# Antibody variants against a bacterial PPC domain-containing protein

The target was a bacterial PPC domain-containing protein: MPVTGLSGAASSSRTWTFNVPAGASNLSFAMSGGTGDADLYVRRGAAPTTSVYDCRPYRTGNNESCTFASPQSGTWHVTVRGYSAYSGVSLVGNYTGN

The starting antibody Fv, numbered sequentially along each chain, was: VH: EVQLVESGGGLVQPGGSLRLSCAASGFTFSSYDMNWVRQAPGKGLEWVSWIAPDGSRKYYADSVKGRFTISRDNAKNSLSLQMNSLRDEDTAVYYCARLPDPTLPTGLDVWGQGTTVTVSS VL: DIQMTQSPSSVSASVGDRVTITCRASQGISKYVAWYQQKPGKAPKFLIYAASTLQSGVPSRFSGSGSGTDFTLTISSLQPEDFATYYCLQVYDLPYTFGGGTKVEIK

Backbone model:
């Protein structure tokens, strides 16, 4: 991350991983731009599903974010799922170090 | 008492349309995911559709995509299923069902009594 | 999509018998399985959730087990009122899917 130019069909999904070190703060995953309507799902430790996640904003369009003030360290999984077909979407992960 | 009551079933010809309703009472309707499930005569249960608590997201079984529309009116505590382009295989009892907090591994905990849809010429 | 393969499709048993019904998921679903009992002409009754947790008011002769892909519903001592069809349901990922059902017939 960052990843740009993302596209997908309705109901498609794709998952990325993002490593978060101990002592990190203000972890964020943000999706933005493009056309269509994609949903963001985030889960620490394993890929999220529509039922199993740490965050799913469920906002119309592609502008969505998940934030975690005091994230646990480890591997975070971030899924972009098409609610409708989408194109040109960007996905960014960030945190503040210790 | 938590209750769900379906209505709007009936006899309809193939290609026709029908709108089902589900009246909810005894709980904060706007806080729950809602579902439609159907059962054809002599057959098993088939999940049909799901809607998020605020109505912002909707999902459908492949067998009904493009023909059925789930909706909710949280001010009236009501769930609806608009069924278009009906086919013989849509003949079933239709149930509305509540899904509690999806972050827990629960299930459809409250069901209505069902309403019958018959698609026949 | 996650498929739930339920077996057997039917079983004939006597009062007092132990009955075991299985569901296999086509992928790991942790414990996101519920079990339902349905009698003719009635809506399904919620029995078990989270694979093994009994819903309030369900008799203790019902139990559930499993995690991952293989799940079971057990009736430890079958009673006349347990004549019904039983279904598993996965709620791990949309679209939600039921098993094909198991009809339990009392001899």
């Amino acid at each position: 991350m960052p990843v740009t130019g993302l596209s997908g069909a309705a109901s498609s999904s794709r998952t990325w991983t993002f490593n978060v070190p101990a002592g990190a703060s203000n972890l964020s995953f943000a999706m933005s731009g493009g056309t269509g309507d994609a949903d963001l799902y985030v889960r620490r430790g394993a890929a999220p599903t529509t039922s199993v996640y740490d965050c799913r904003p469920y906002r119309t369009g592609n502008n969505e974010s998940c934030t975690f003030a005091s994230p646990q360290s480890g591997t975070w999984h971030v899924t972009v799922r098409g609610y409708s077909a989408y194109s040109g979407v960007s996905l960014v992960g960030n945190y503040t170090g210790n | 008492e938590v209750q769900l009551v379906e209505s709007g079933g009936g006899l309809v010809q193939p290609g026709g349309s029908l709108r089902l309703s589900c009246a909810a009472s005894g709980f904060t309707f706007s806080s729950y995911d809602m579902n439609w499930v159907r059962q054809a005569p002599g057959k098993g249960l088939e999940w049909v559709s799901w809607i998020a608590p605020d109505g912002s997201r909707k999902y459908y079984a492949d067998s009904v995509k493009g023909r059925f529309t789930i909706s909710r009116d949280n001010a009236k505590n009501s769930l609806s299923l608009q069924m278009n382009s009906l086919r013989d295989e849509d003949t079933a009892v239709y149930y509305c069902a509540r899904l509690p907090d999806p972050t827990l591994p629960t299930g459809l905990d409250v069901w209505g009594q069902g309403t019958t849809v018959t698609v026949s010429s | 999509d996650i498929q739930m393969t339920q077996s057997p499709s039917s079983v004939s048993a006597s009062v007092g018998d132990r009955v075991t019904i299985t569901c296999r998921a086509s992928q790991g679903i942790s414990k996101y399985v519920a079990w339902y009992q349905q009698k003719p002409g009635k809506a399904p009754k919620f029995l078990i959730y989270a694979a093994s947790t009994l819903q309030s008011g369900v008799p203790s002769r019902f139990s559930g087990s499993g995690s991952g892909t293989d799940f079971t519903l057990t009736i430890s001592s079958l009673q006349p009122e347990d004549f019904a069809t039983y279904y598993c349901l996965q709620v791990y990922d949309l679209p939600y899917t039921f098993g094909g059902g198991t009809k339990v017939e009392i001899k």

All structures and binding effects described here were computed, not measured.

## CDR-L3 and the heavy-chain loops

The first design carried L:Leu94→His in CDR-L3 (L: and H: mark the antibody's light and heavy chains; target residues have no prefix). The leucine lay against Thr50 and hydrogen-bonded to it through its backbone. The design scored level with its parent, the best design so far, which was retained. Histidine kept both contacts, added a hydrogen bond to Thr50 and reached Ser51, without evident benefit.

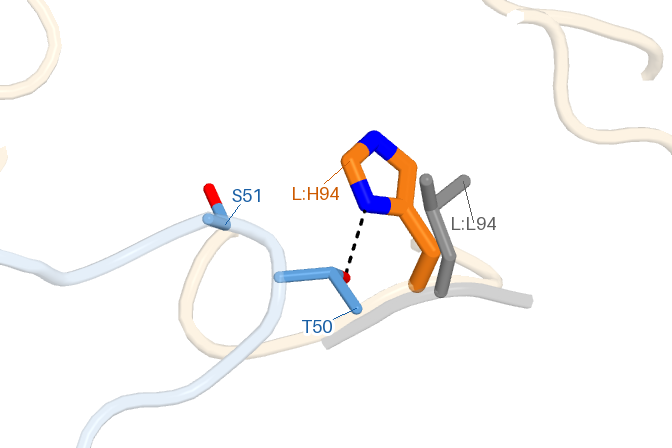
L:Leu94→His, with the old side chain in gray, the new one in orange, and the target's Thr50 and Ser51 in blue. These views use one predicted model apiece and draw its polar contacts as dashes; the text goes by what most predictions agree on, which may be fewer bonds.

H:Pro102→Gly removed a CDR-H3 proline that grazed Ser51, Tyr53 and Arg56. The modelled interface improved, and this design became the parent. Glycine made no lasting contact, but H:Pro105 settled against Val52 while H:Thr103 left Tyr53. A more flexible backbone may have let the loop sit more comfortably.

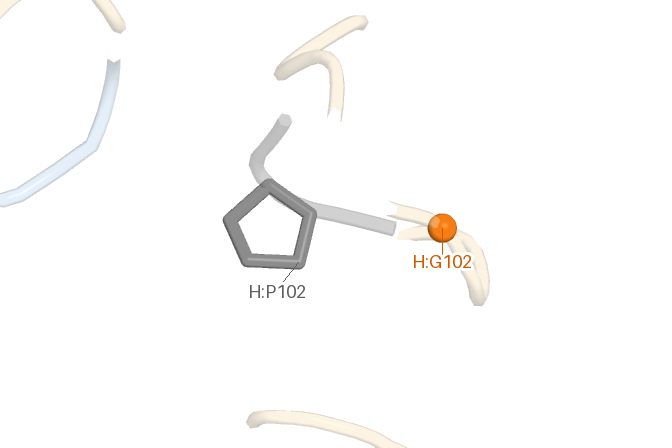
H:Pro102→Gly, with the old binder superimposed on the new pose.

H:Pro53→Val replaced a CDR-H2 proline that brushed Tyr58. Predicted affinity hardly moved, so proline stayed. Valine found no steady partner, and a salt bridge that appeared between H:Asp33 and Arg56 brought no net gain.

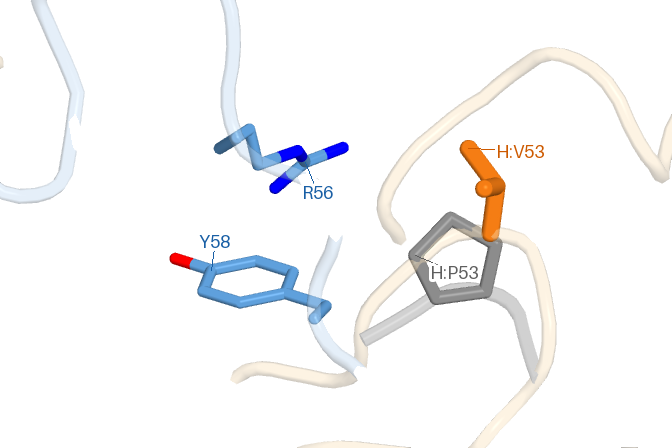
H:Pro53→Val near Arg56 and Tyr58.

H:Asp33→Glu lengthened a CDR-H1 side chain that had only marginal contact with Arg56 and Tyr58 in the parent. The mutation was predicted to stabilize the complex and was carried forward. Glutamate formed a salt bridge with Arg56, probably because its extra methylene brought the charges within easier reach.

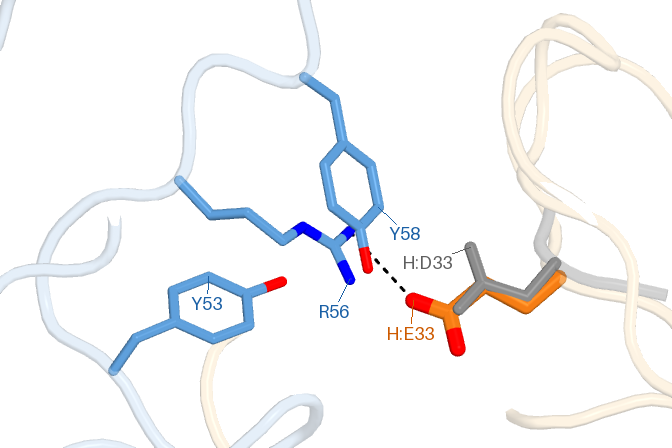
H:Asp33→Glu with Tyr53, Arg56 and Tyr58.

## CDR-H2 and the target's acidic patch

H:Arg57→Asp reversed the charge of a residue that formed salt bridges with Asp37 and Asp39. The arginine also rested against Asp39, Tyr58 and Tyr83 and hydrogen-bonded to the Arg59 backbone. Predicted affinity fell sharply, and the mutation was dropped. The variant could not be placed reliably on the target, plausibly because a carboxylate would repel the two aspartates.

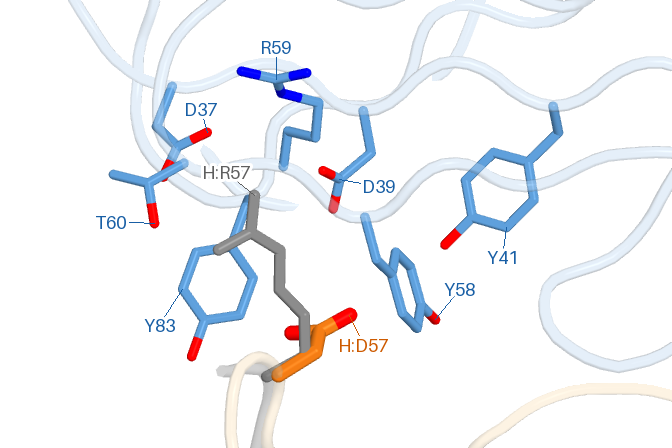
H:Arg57→Asp, overlaid on the parent's pose, with Asp37, Asp39, Tyr58 and Tyr83.

H:Tyr59→Phe took the hydroxyl from a tyrosine that hydrogen-bonded to Arg81 and leaned on Tyr83. The modelled interface was about as good as before, and tyrosine remained. Phenylalanine lay against Thr50 and Arg81 instead, perhaps offsetting the lost contacts.

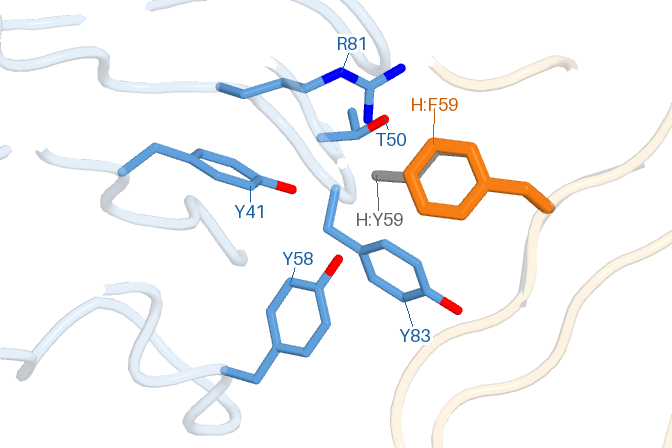
H:Tyr59→Phe with Thr50, Arg81 and Tyr83.

## Along the target loop from Thr49 to Tyr58

L:Val91→Tyr enlarged a CDR-L3 residue that only skimmed Ser51. The design scored below the parent and was set aside. Tyrosine engaged Ser51 no better, while H:Pro105 lost its packing with Ser51 and Val52, and L:Tyr92 lost Val52. The bulky ring probably displaced its neighbours.

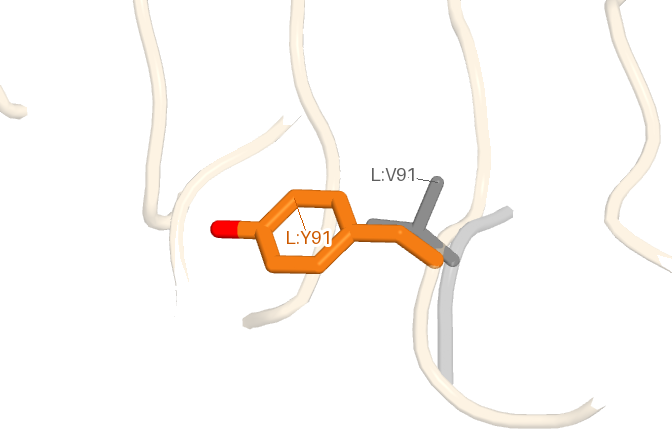
L:Val91→Tyr in close-up.

H:Glu33→Arg put a positive charge in place of the glutamate paired with Arg56. The modelled interface deteriorated badly, so glutamate stayed. The salt bridge vanished, the new arginine merely grazed Tyr53 and Tyr58, and H:Arg57 ended up near the like-charged Arg56. Together, the variants at this position suggested a preference for an acid with enough reach.

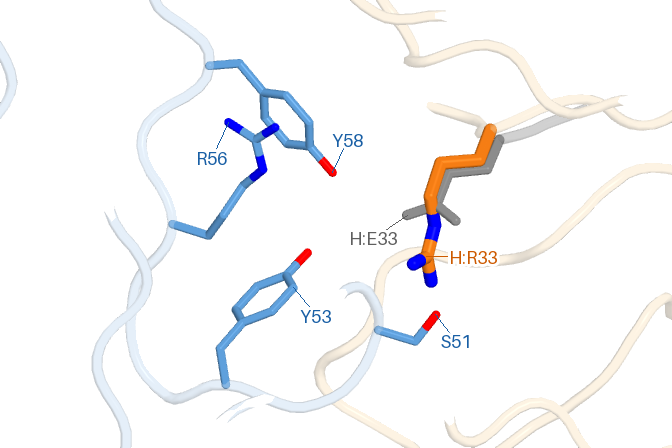
H:Glu33→Arg with Tyr53, Arg56 and Tyr58.

L:Asp93→His changed a CDR-L3 residue that sat against Thr49 and hydrogen-bonded to both the backbone and side chain of Thr50. It was predicted to destabilize the complex severely and was discarded. No dependable binding arrangement emerged. The larger imidazole likely could not reproduce the hydrogen bonds of the compact carboxylate.

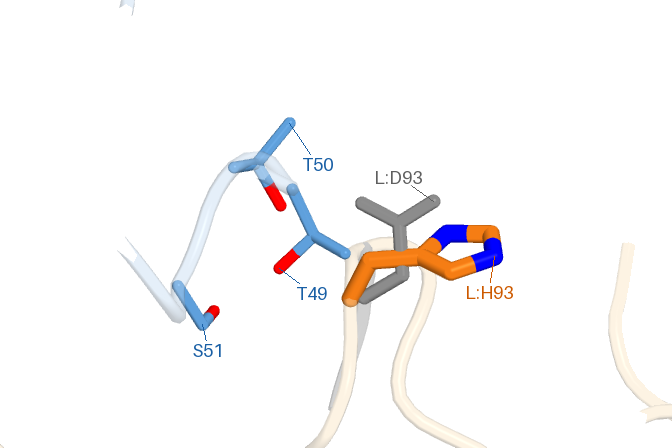
L:Asp93→His, overlaid on the parent's pose, with Thr49, Thr50 and Ser51.

H:Trp50→Arg replaced a CDR-H2 ring that packed against Tyr58. Predicted affinity fell, and tryptophan was kept. Arginine hydrogen-bonded to Ser51 and the Thr50 backbone, but H:Glu33 lost its salt bridge to Arg56 and H:Tyr59 left Tyr83. The new polar contacts apparently did not repay the lost packing and charge pairing.

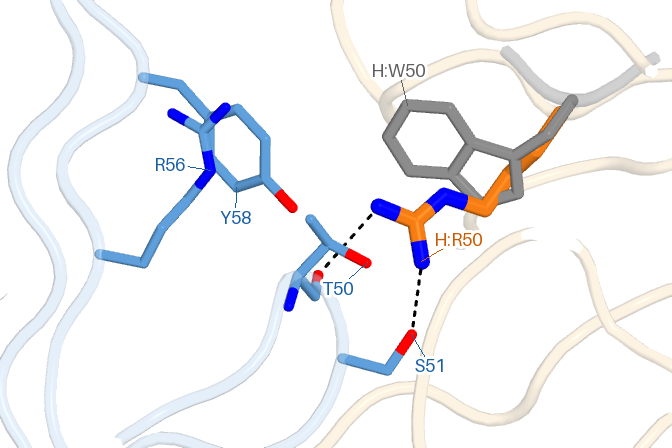
H:Trp50→Arg with Thr50, Ser51, Arg56 and Tyr58.

## The light-chain loops and CDR-H3

L:Ser30→Glu altered a CDR-L1 serine with no consistent target contact. Predicted affinity rose markedly, making this the new parent. Glutamate formed a salt bridge with Arg43, and no other contacts changed. Its length and charge probably secured an extra partner at little cost to the existing interface.

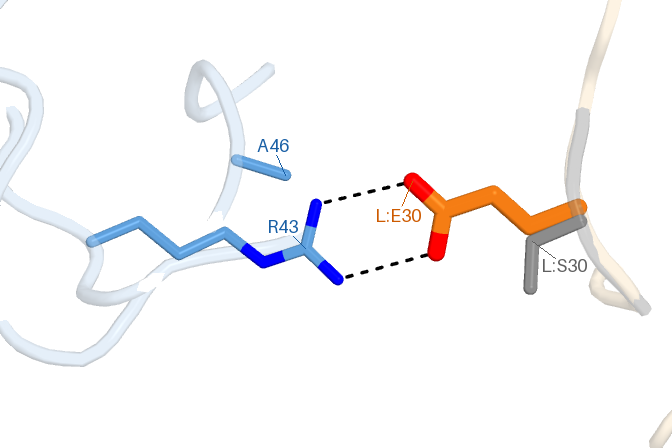
L:Ser30→Glu with Arg43 and Ala46.

L:Tyr96→Phe removed the hydroxyl from a CDR-L3 tyrosine that touched Ser51 and hydrogen-bonded to it. The mutation was expected neither to help nor to hurt, and was not adopted. The ring still met Ser51, and new hydrogen bonds from the heavy chain to Tyr53 and Tyr58 may have balanced the missing bond and some lost packing nearby.

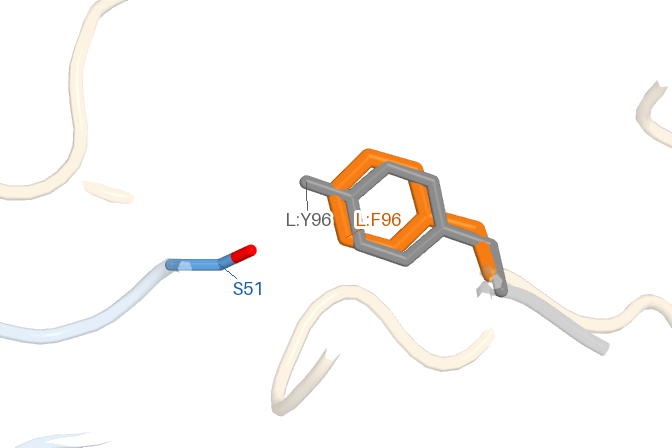
L:Tyr96→Phe beside Ser51.

H:Leu104→His exchanged a CDR-H3 leucine that had no steady partner on the target. The design scored above the parent and replaced it. Histidine only brushed Arg43, Val52, Tyr53 and Asp54, but neighbouring H:Thr103 gained a backbone-to-backbone hydrogen bond with Tyr53. The benefit may therefore have come through the loop's positioning.

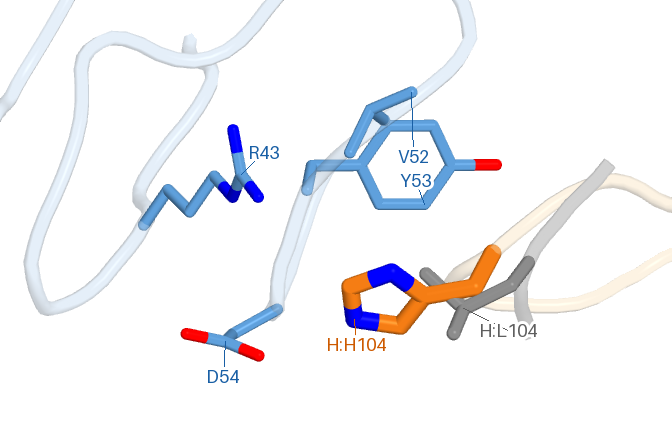
H:Leu104→His with Arg43, Val52, Tyr53 and Asp54.

L:Tyr92→Leu replaced a CDR-L3 residue that lay against Thr49 and Val52, its backbone hydrogen-bonded to Thr49. The change was expected to hurt and was left out. Leucine kept all those contacts, and the heavy chain even regained the H:Glu33 salt bridge to Arg56, which the parent had lost. The contacts did not explain this result.

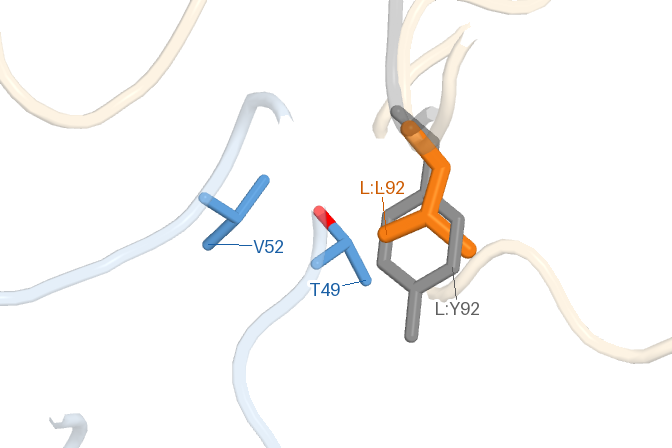
L:Tyr92→Leu with Thr49 and Val52.

## Opposite Asp37, Asp39 and Val52

H:Arg57→Thr put a short, neutral side chain in place of the arginine that bridged to Asp37 and Asp39 and now also lay near Arg56. The design scored far below the parent and was dropped. As with aspartate, no reliable pose was found, suggesting that losing the long, positive side chain was costly even without added repulsion.

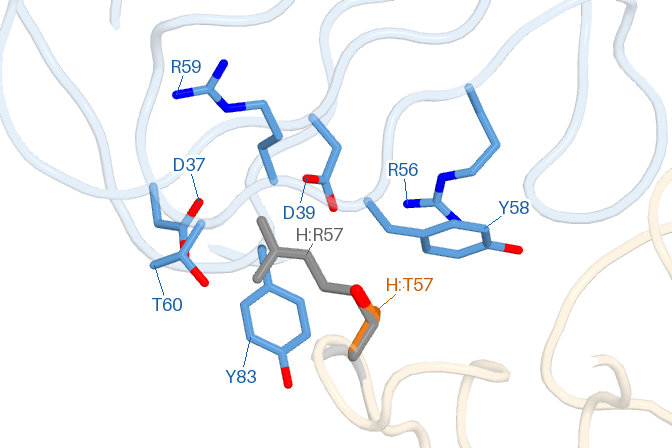
H:Arg57→Thr, overlaid on the parent's pose, with Asp37, Asp39, Arg56 and Tyr83.

L:Tyr32→Glu swapped a CDR-L1 ring resting on Val52 for an acid. The modelled interface deteriorated greatly, so tyrosine remained. Glutamate still touched Val52 but formed no salt bridge with Arg43, while H:Pro105 lost Val52 and H:Tyr59 lost Tyr83. An unpaired charge was probably a poor cover for the nonpolar valine.

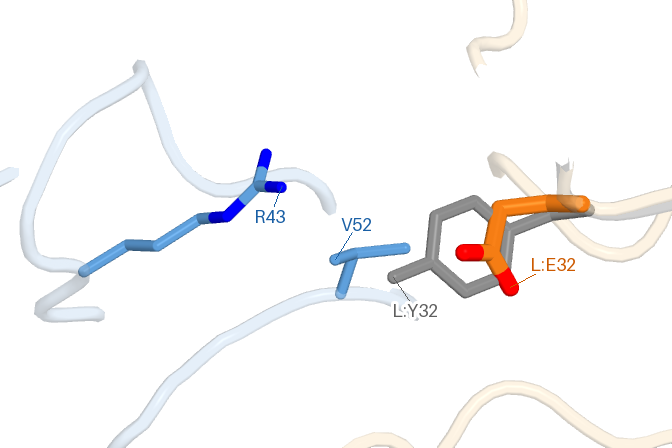
L:Tyr32→Glu with Arg43 and Val52.

H:Arg57→Lys substituted another basic residue for the arginine paired with Asp37 and Asp39. Predicted affinity was essentially unchanged, and the parent was retained. Lysine preserved the salt bridges, the packing against Asp39 and Tyr83, and the hydrogen bond to the Arg59 backbone. Positive charge and reach seemed to matter more than the guanidinium group itself.

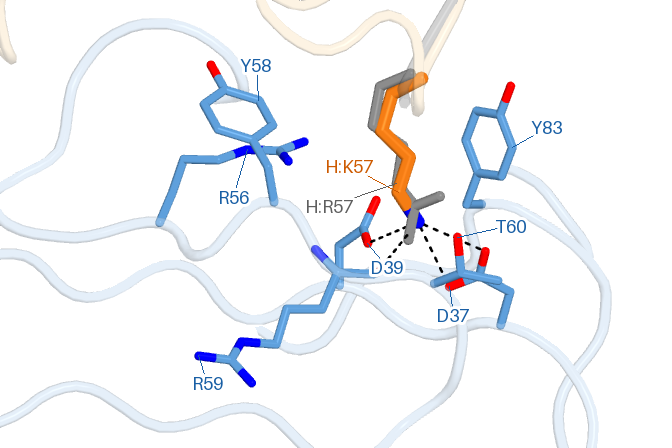
H:Arg57→Lys with Asp37, Asp39, Arg59 and Tyr83.

## The whole interface

The best design combined H:Asp33→Glu, H:Pro102→Gly, H:Leu104→His and L:Ser30→Glu. It scored far above the start, and its interface was predicted with confidence.

Its sequence was: VH: EVQLVESGGGLVQPGGSLRLSCAASGFTFSSYEMNWVRQAPGKGLEWVSWIAPDGSRKYYADSVKGRFTISRDNAKNSLSLQMNSLRDEDTAVYYCARLPDGTHPTGLDVWGQGTTVTVSS VL: DIQMTQSPSSVSASVGDRVTITCRASQGIEKYVAWYQQKPGKAPKFLIYAASTLQSGVPSRFSGSGSGTDFTLTISSLQPEDFATYYCLQVYDLPYTFGGGTKVEIK

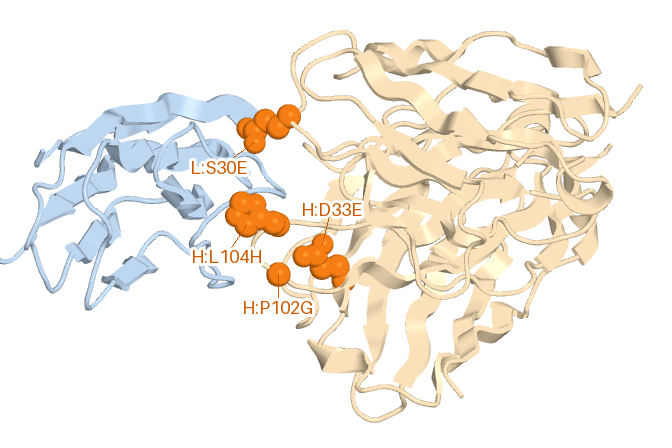
The final complex, with the target in pale blue, the binder in pale orange, and side chains that differ from the start as orange spheres.

The predictions favored charges matched to the target: a long, positive side chain at H:57 facing Asp37 and Asp39, and glutamate at L:30 facing Arg43. Glutamate was also preferred at H:33, although its salt bridge to Arg56 was absent from the final model.

Along the target loop, they favored aspartate at L:93 for hydrogen bonding to Thr50, and tyrosines at L:32 and L:92 around Val52. Tryptophan was preferred to arginine at H:50. In CDR-H3, glycine at H:102 and histidine at H:104 appeared to help indirectly, by letting their neighbours meet the target.

The changes to avoid, by the same predictions, were removing the positive charge at H:57, placing arginine at H:33 or H:50, adding bulk at L:91, and using histidine at L:93, leucine at L:92 or an acid at L:32.